Study questions: antibody variants against ThiS

The target is the thiamine biosynthesis protein ThiS from Candidatus Rokubacteria bacterium, and the binder is an antibody Fv made of a VH and a VL chain. Residues are numbered sequentially along each chain as shown.

Target sequence: MRIKVNSREHEFPPGSSLARVVELVRETHKNDPVTRALIERTGFDHLTFIYNSRIVRPHEYESIELEDGDEIRWMRPYAGG

Starting design: VH: QVQLKQSGPGLVQPSQSLSITCTVSGFSLTDYSVHWVRQSPGKGLEWLGVILYFGIPDYNTPFTSRLSINKDNSKSQVFFKMNSLQSNDTAIYYCARFGAIFEGGLDYWGQGTLVTVSA VL: DILLTQSPVILSVSPGERVSFSCRASQSIDDNLHWYQQRTNGSPRLLIKYASTLASGIPSRFSGSGSGTDFTLSINSVESEDIADYYCQQDFLSPLTFGAGTKLELK

Co-folded model of the target and the binder:
């Protein structure tokens, strides 16, 4: 199934959860200095995920099953909230 | 109305320190990160670092040893300090706010502080 | 570091013409690309966020397109107030980086 992440199309197996997208984004940023500093100081990367225009919390990542055409956005920790 | 106002006259002797205060209004420093960017004829626009909304700074690698960014949330002030200035540090220095969730981009900028390091 | 390459260095157009600015990234940055205008003696002004979204208060003659590595800023009918330098900037990875700019001038 085809999913957009920050307007770029990605292919995921049917039945994949949002957690698979979170893993993809975290892998892309594993060597990003800001992300590494945040993980070292606080224990997590403070990335925000938006699922079809809705902000989602970490406890939802595994429970949201992706559907074809879903749109995800990730945001750096520049705004609080 | 969102504003970022920068302090400081900009004549600095070689090997001295630069200090700029960015005073913000119309938003809280606990809700937004503030970035520092300089602009010079030789390097163009160059990102220097950030103070994140929750108080952690990070710096562009070349500046790690001589740059510190701090803030005082209750005074709505961000403090930029860079040590050991040389002539190639001559530039206009800006503070800028990064937009909120669903926004993005450096959406409001200070007026700039021209810093001249005498040769 | 992600390199942003802007072309051309200078654009010369007549009032009322359509103009386009190019920005190329050294790797895919998805849509994490923003455009800024800087007039003489002014601070940068955000025009376009996330490649294609118009920033608040920006005239509709400005538009942006692209994703991945190739991005375009367009002005569909240039006005005299649009004389400025134009910069792209990415926030996909740290450090944040800017293009070298394109100068817009009128013939």
């Amino acid at each position: 199934m085809r999913i957009k992440v920050n307007s770029r199309e990605h292919e995921f197996p049917p039945g994949s959860s949002l957690a698979r997208v979170v893993e993809l984004v975290r892998e892309t940023h594993k060597n990003d200095p800001v992300t590494r500093a945040l993980i070292e100081r606080t224990g997590f990367d403070h990335l925000t995920f938006i699922y079809n225009s809705r902000i989602v919390r970490p406890h939802e990542y595994e429970s949201i099953e992706l559907e074809d055409g879903d749109e995800i956005r990730w945001m750096r920790p520049y705004a609080g909230g | 109305q969102v504003q970022l106002k920068q302090s400081g006259p900009g004549l600095v002797q070689p090997s001295q320190s630069l200090s700029i205060t960015c005073t913000v209004s119309g938003f809280s420093l606990t809700d937004y990160s503030v970035h520092w960017v300089r602009q010079s004829p030789g390097k163009g626009l160059e990102w220097l670092g950030v103070i994140l909304y929750f108080g952690i700074p990070d710096y562009n690698t070349p500046f790690t040893s001589r740059l510190s960014i701090n803030k005082d949330n209750s005074k709505s002030q961000v403090f930029f300090k860079m040590n050991s200035l040389q002539s190639n540090d001559t530039a206009i220095y800006y503070c800028a706010r990064f937009g909120a969730i669903f926004e993005g981009g450096l959406d409001y900028w200070g007026q700039g502080t021209l810093v001249t390091v005498s040769a | 570091d992600i390199l942003l390459t802007q072309s051309p260095v200078i654009l010369s157009v007549s009032p009322g013409e359509r103009v386009s600015f190019s920005c190329r990234a050294s790797q895919s940055i998805d849509d994490n690309l923003h455009w800024y205008q800087q007039r003489t003696n002014g601070s940068p002004r955000l025009l376009i966020k996330y490649a294609s979204t118009l920033a608040s208060g920006i005239p509709s003659r400005f538009s942006g397109s692209g994703s991945g590595t190739d991005f375009t800023l367009s002005i569909n009918s240039v006005e005299s107030e649009d004389i400025a330098d134009y910069y792209c900037q990415q926030d996909f990875l740290s450090p944040l980086t800017f293009g070298a700019g394109t100068k817009l001038e009128l013939k």

All structures and binding outcomes here are computer predictions; none has been measured in a laboratory.

1. The first candidate carries the replacement VL L93S, in CDR-L3. When comparing with the best design so far, here the starting design, has predicted binding to the target improved?
Result: Yes, predicted binding improves, and S93 is carried forward. L93 rests against the target's H29 and D32. The smaller S93 makes only slight contact with H29, D32 and R76. Nearby, VL F92 now leans on H29 but no longer on T28, and VL N32 loses its contact with W74. A likely reason is that a small polar side chain suits this polar patch better than a greasy one.

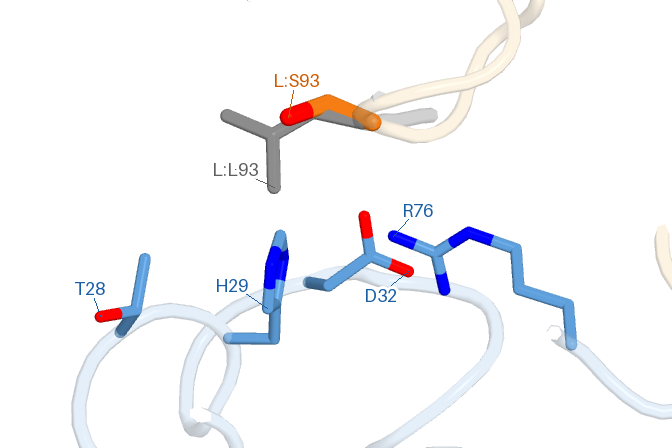
VL L93S in close-up, with the old side chain in gray, the new one in orange and the target's T28, H29, D32 and R76 in blue. Here and below, any dashes link polar atoms that lie close in one sampled model; some don't hold up in repeat predictions, and the text doesn't count them.

2. What would you expect if VH S33G, in CDR-H1, were applied to the best design so far?
Result: Expect weaker binding, by prediction, so S33 stays. The S33 side chain hydrogen-bonds to the backbone of the target's P77 and Y78, its own backbone bonds to that of Y78, and it rests against the Y78 side chain. G33 keeps only a faint contact with Y78. Glycine has no side chain to offer a hydrogen bond, which probably explains much of the loss.

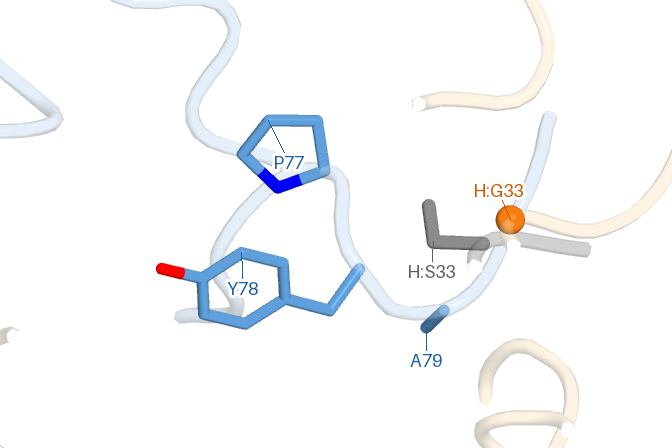
Close-up of VH S33G with the target's P77, Y78 and A79.

3. Assess whether the VH D31R candidate, also changed in CDR-H1, is likely to gain or lose affinity for the target.
Result: Likely neither; predicted affinity about holds, and D31 is kept. The one listed contact here is a hydrogen bond between the residue's backbone and that of the target's G80, and R31 makes it too. Because the side chain has no listed role, even reversing its charge seems to matter little.

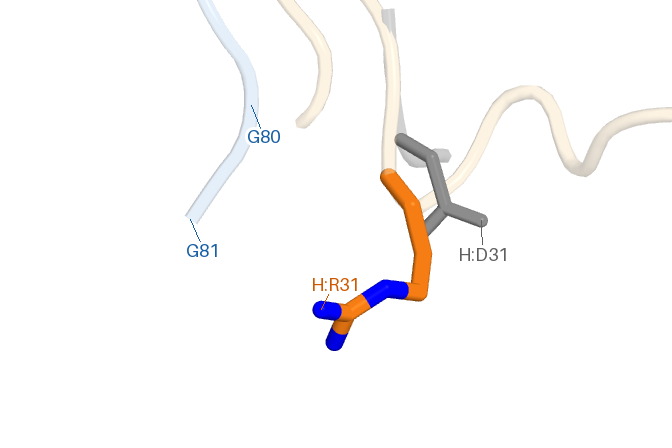
Close-up of VH D31R with the target's G80 and G81.

4. Would VH A100F in CDR-H3 and VL S94R in CDR-L3, made together, hurt how this binder sticks to the target?
Result: Yes, the pair is predicted to hurt badly, and neither replacement is kept. A100 only grazes the target's M75 and A79, and F100 finds no steady contact. S94 hydrogen-bonds to D32 and to the backbone of V34. In the candidate the binder is modelled in a different pose, where R94 pairs with E11 but also lies near the like-charged R2. The two bulky side chains may not fit the original arrangement, but the test cannot say which does the damage.

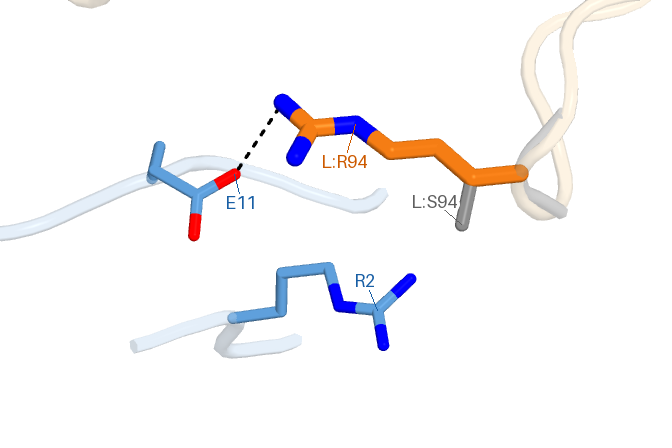
Close-up of VL S94R with the target's R2 and E11, the old binder laid onto the new pose.

5. When comparing with the best design so far, has the VH L52W candidate, changed in CDR-H2, improved predicted binding to the target?
Result: No, predicted binding declines sharply, and L52 stays. L52 nestles against the target's L38, P77 and Y78. With W52 the model no longer settles on a reliable way to dock, so no new contacts can be read. Tryptophan is also hydrophobic but much larger, so a lack of room is a plausible cause.

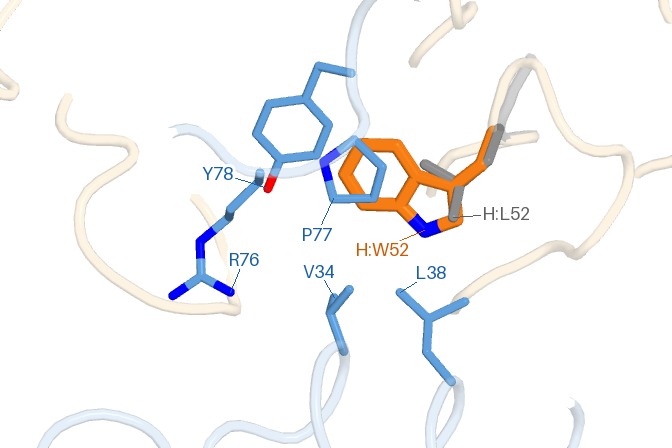
Close-up of VH L52W with the target's V34, L38, R76, P77 and Y78, the variant laid onto the earlier design's pose.

6. What would you expect if VH G99V, in CDR-H3, were applied to the best design so far?
Result: Expect much weaker binding, by prediction; G99 stays. G99 itself only grazes the target's A79, so lost contact is a poor explanation. With V99 the predicted docking becomes unreliable. Glycine allows backbone shapes that valine does not, so the replacement may disturb the loop itself.

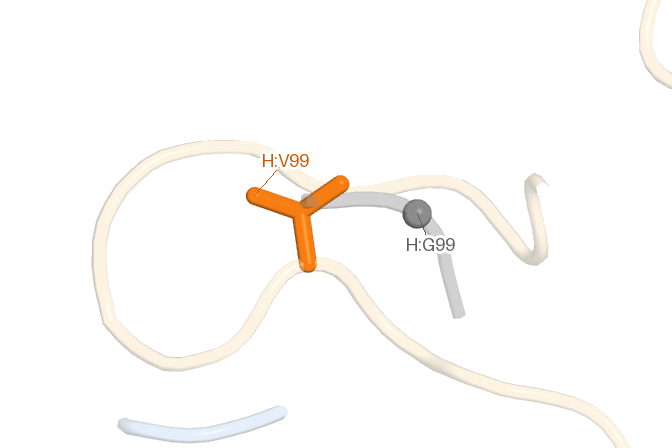
Close-up of VH G99V, with no target residue near enough to be drawn.

7. Assess whether the VL S93P candidate is likely to gain or lose affinity for the target. It changes the CDR-L3 serine introduced in the first trial.
Result: Likely to lose a great deal of affinity, according to the prediction, so S93 stays. S93 touches the target's H29, D32 and R76 only lightly, yet with P93 no dependable docking is predicted. Proline's ring stiffens the backbone, which may not suit this loop.

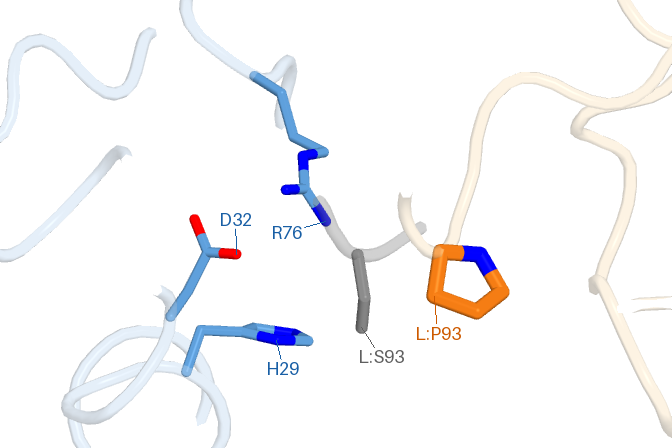
Close-up of VL S93P with the target's H29, D32 and R76.

8. Would VH F54H and VH P57Y, two CDR-H2 replacements made together, hurt how this binder sticks to the target?
Result: Yes, the pair is predicted to hurt, and both original residues stay. F54 lies against the target's L38, H46 and P77, while H54 has only weak contact with L38 and H46. Y57 keeps the backbone hydrogen bond that P57 makes to R41. Histidine is smaller and more polar than phenylalanine, which may weaken this largely greasy contact, though the pair leaves each replacement's share unsettled.

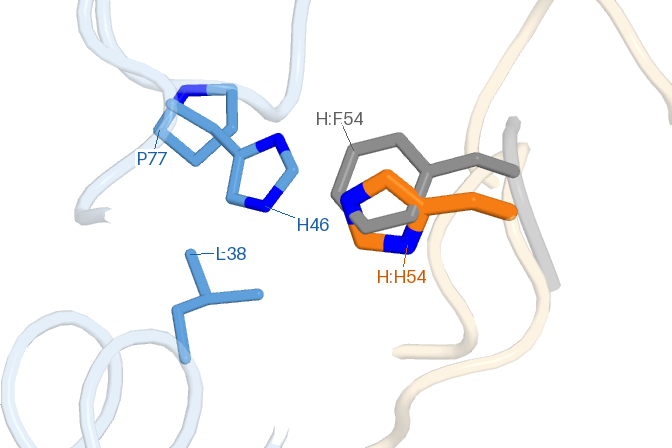
Close-up of VH F54H with the target's L38, H46 and P77.

9. When comparing with the best design so far, has the VH I101N candidate, changed in CDR-H3, improved predicted binding to the target?
Result: No, predicted binding declines, and I101 stays. I101 rests against the target's I55 and M75. N101 lies near I50, I55, M75, A79 and G80 but makes only slight contact with any of them. A polar side chain is probably a poor match for this mostly hydrophobic surface.

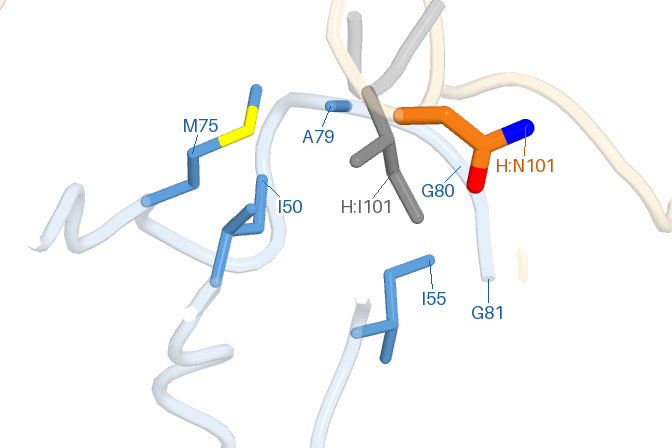
Close-up of VH I101N with the target's I50, I55, M75, A79, G80 and G81.

10. What would you expect if VL S94Y, in CDR-L3, were applied to the best design so far?
Result: Expect much weaker binding, by prediction; S94 stays. S94 hydrogen-bonds to the target's D32 through both backbone and side chain, and its side chain also reaches the backbone of V34. Y94 lies against D32, P33 and V34 but has none of those hydrogen bonds. Added surface contact apparently does not repay their loss, perhaps because tyrosine is too large to sit as serine does.

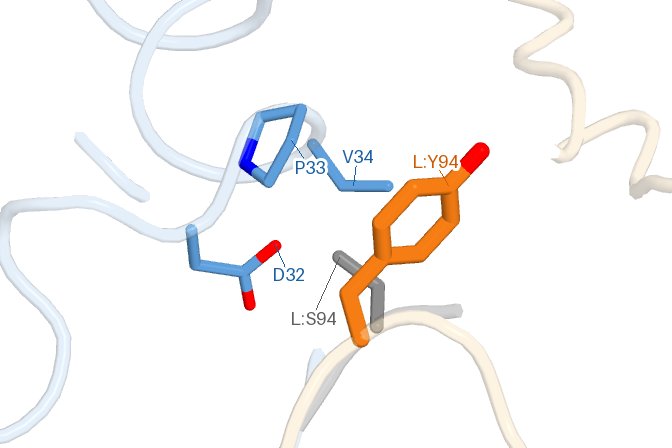
Close-up of VL S94Y with the target's D32, P33 and V34.

11. Assess whether the VH F102Y candidate, changed in CDR-H3, is likely to gain or lose affinity for the target.
Result: Likely neither; predicted affinity about holds, and F102 is kept. Both F102 and Y102 lie against the target's I50, S53 and I55. Tyrosine keeps the aromatic ring and adds a hydroxyl, which makes no listed hydrogen bond, so an even result is reasonable.

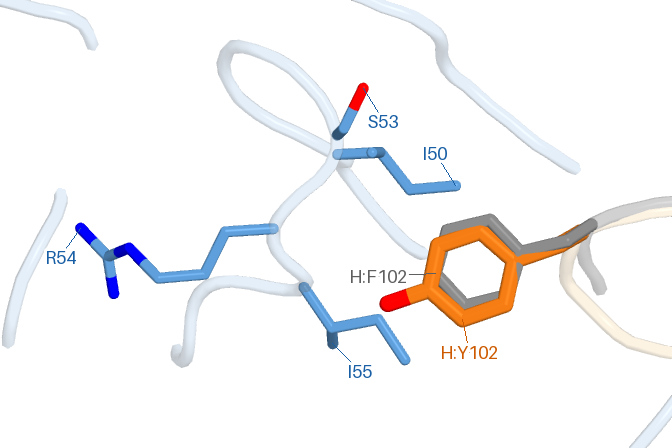
Close-up of VH F102Y with the target's I50, S53, R54 and I55.

12. Would VH P57D, in CDR-H2, hurt how this binder sticks to the target?
Result: No, it is predicted to help, and D57 is carried forward. P57 offers the target's R41 only a backbone hydrogen bond. D57 keeps that bond and adds a salt bridge to the same arginine. The opposite charges are the likely source of the gain, even though VH S33 loses its hydrogen bond to the backbone of P77.

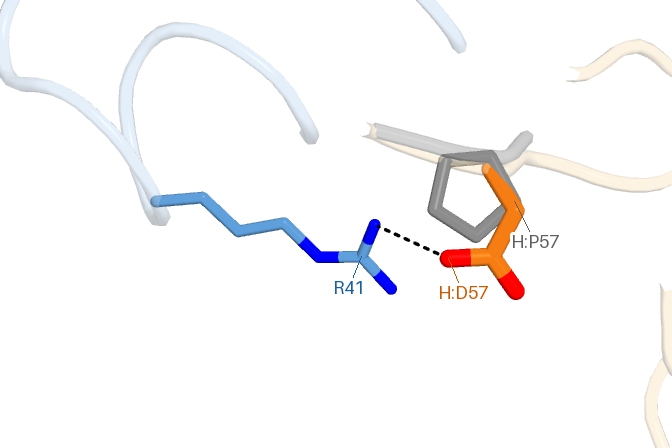
Close-up of VH P57D with the target's R41.

13. When comparing with the best design so far, has the candidate with VH D58F in CDR-H2 and VH A100P in CDR-H3 improved predicted binding to the target?
Result: Yes, predicted binding improves, and both replacements are carried forward. D58 touches the target's V34; F58 covers V34, A37 and L38. P100, like A100, makes only slight contact, now with A79 alone. The wider hydrophobic contact of F58 is a plausible reason, but the two were not tested apart, so P100 may contribute as well.

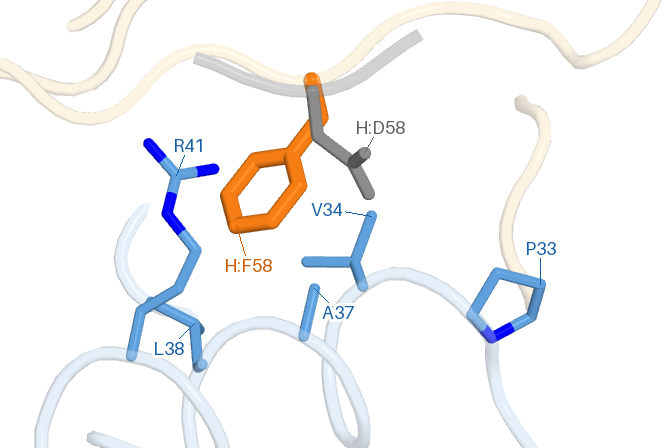
Close-up of VH D58F with the target's P33, V34, A37, L38 and R41.

14. What would you expect if VL D31E, in CDR-L1, were applied to the best design so far?
Result: Expect much weaker binding, by prediction; D31 stays. D31 bonds to the target's N6 through its backbone, hydrogen-bonds to S7 and forms a salt bridge with R73. E31 keeps the S7 and R73 contacts but loses N6. Elsewhere, VL Y50 leaves R73 and VL D91 loses its backbone hydrogen bond to R76. Glutamate has the same charge but is longer, and that extra length may shift the loop.

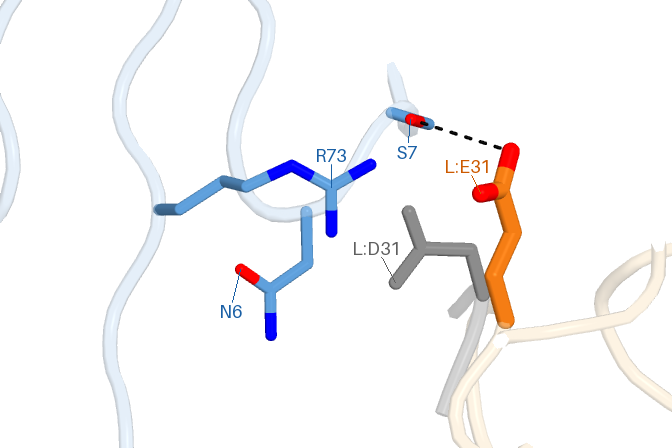
Close-up of VL D31E with the target's N6, S7 and R73.

15. Assess whether the VH D31G candidate, changed in CDR-H1, is likely to gain or lose affinity for the target.
Result: Likely neither; predicted affinity about holds, and D31 is kept. G31 makes the same backbone-to-backbone hydrogen bond with the target's G80. As with arginine here, the side chain appears to matter little.

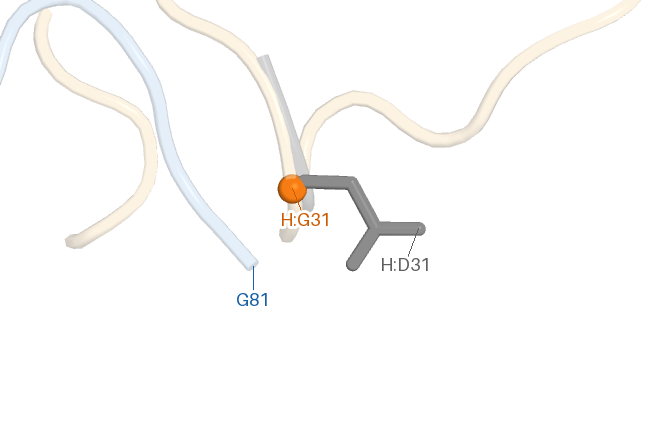
Close-up of VH D31G with the target's G81.

The overall best is therefore the design carrying VL L93S with VH P57D, D58F and A100P, and it is predicted to bind far better than the start.

Final design: VH: QVQLKQSGPGLVQPSQSLSITCTVSGFSLTDYSVHWVRQSPGKGLEWLGVILYFGIDFYNTPFTSRLSINKDNSKSQVFFKMNSLQSNDTAIYYCARFGPIFEGGLDYWGQGTLVTVSA VL: DILLTQSPVILSVSPGERVSFSCRASQSIDDNLHWYQQRTNGSPRLLIKYASTLASGIPSRFSGSGSGTDFTLSINSVESEDIADYYCQQDFSSPLTFGAGTKLELK

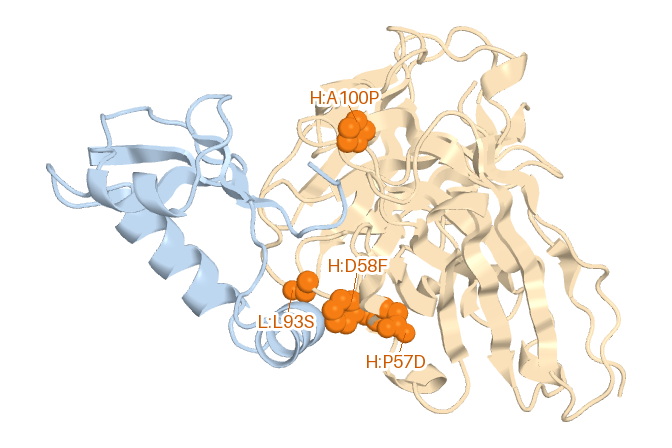
The whole final complex, with the target in pale blue, the binder in pale orange and the side chains that differ from the start as orange spheres.

What does this target want from a binder? The predictions favor a VH that covers its hydrophobic surface with side chains of the right size: leucine at 52, isoleucine at 101, and phenylalanine or tyrosine at 102. Phenylalanine at 54 and 58 also looks favorable, though both were tested only in pairs. Serine at VH 33 supplies hydrogen bonds to the backbone of P77 and Y78, and aspartate at VH 57 answers the positive charge of R41. VH 31 tolerates aspartate, arginine or glycine, since its backbone does the work.

On the VL side, the predictions favor aspartate at 31, where even glutamate fares badly, and small serines at 93 and 94, near H29, D32 and V34. Avoid proline at VL 93, tyrosine at VL 94, tryptophan at VH 52 and valine at VH 99. Arginine at VL 94 is also doubtful, though it was tried only alongside VH A100F. The broader lesson is that filling space does not help everywhere: a larger side chain seems to pay only where the surface has room for it.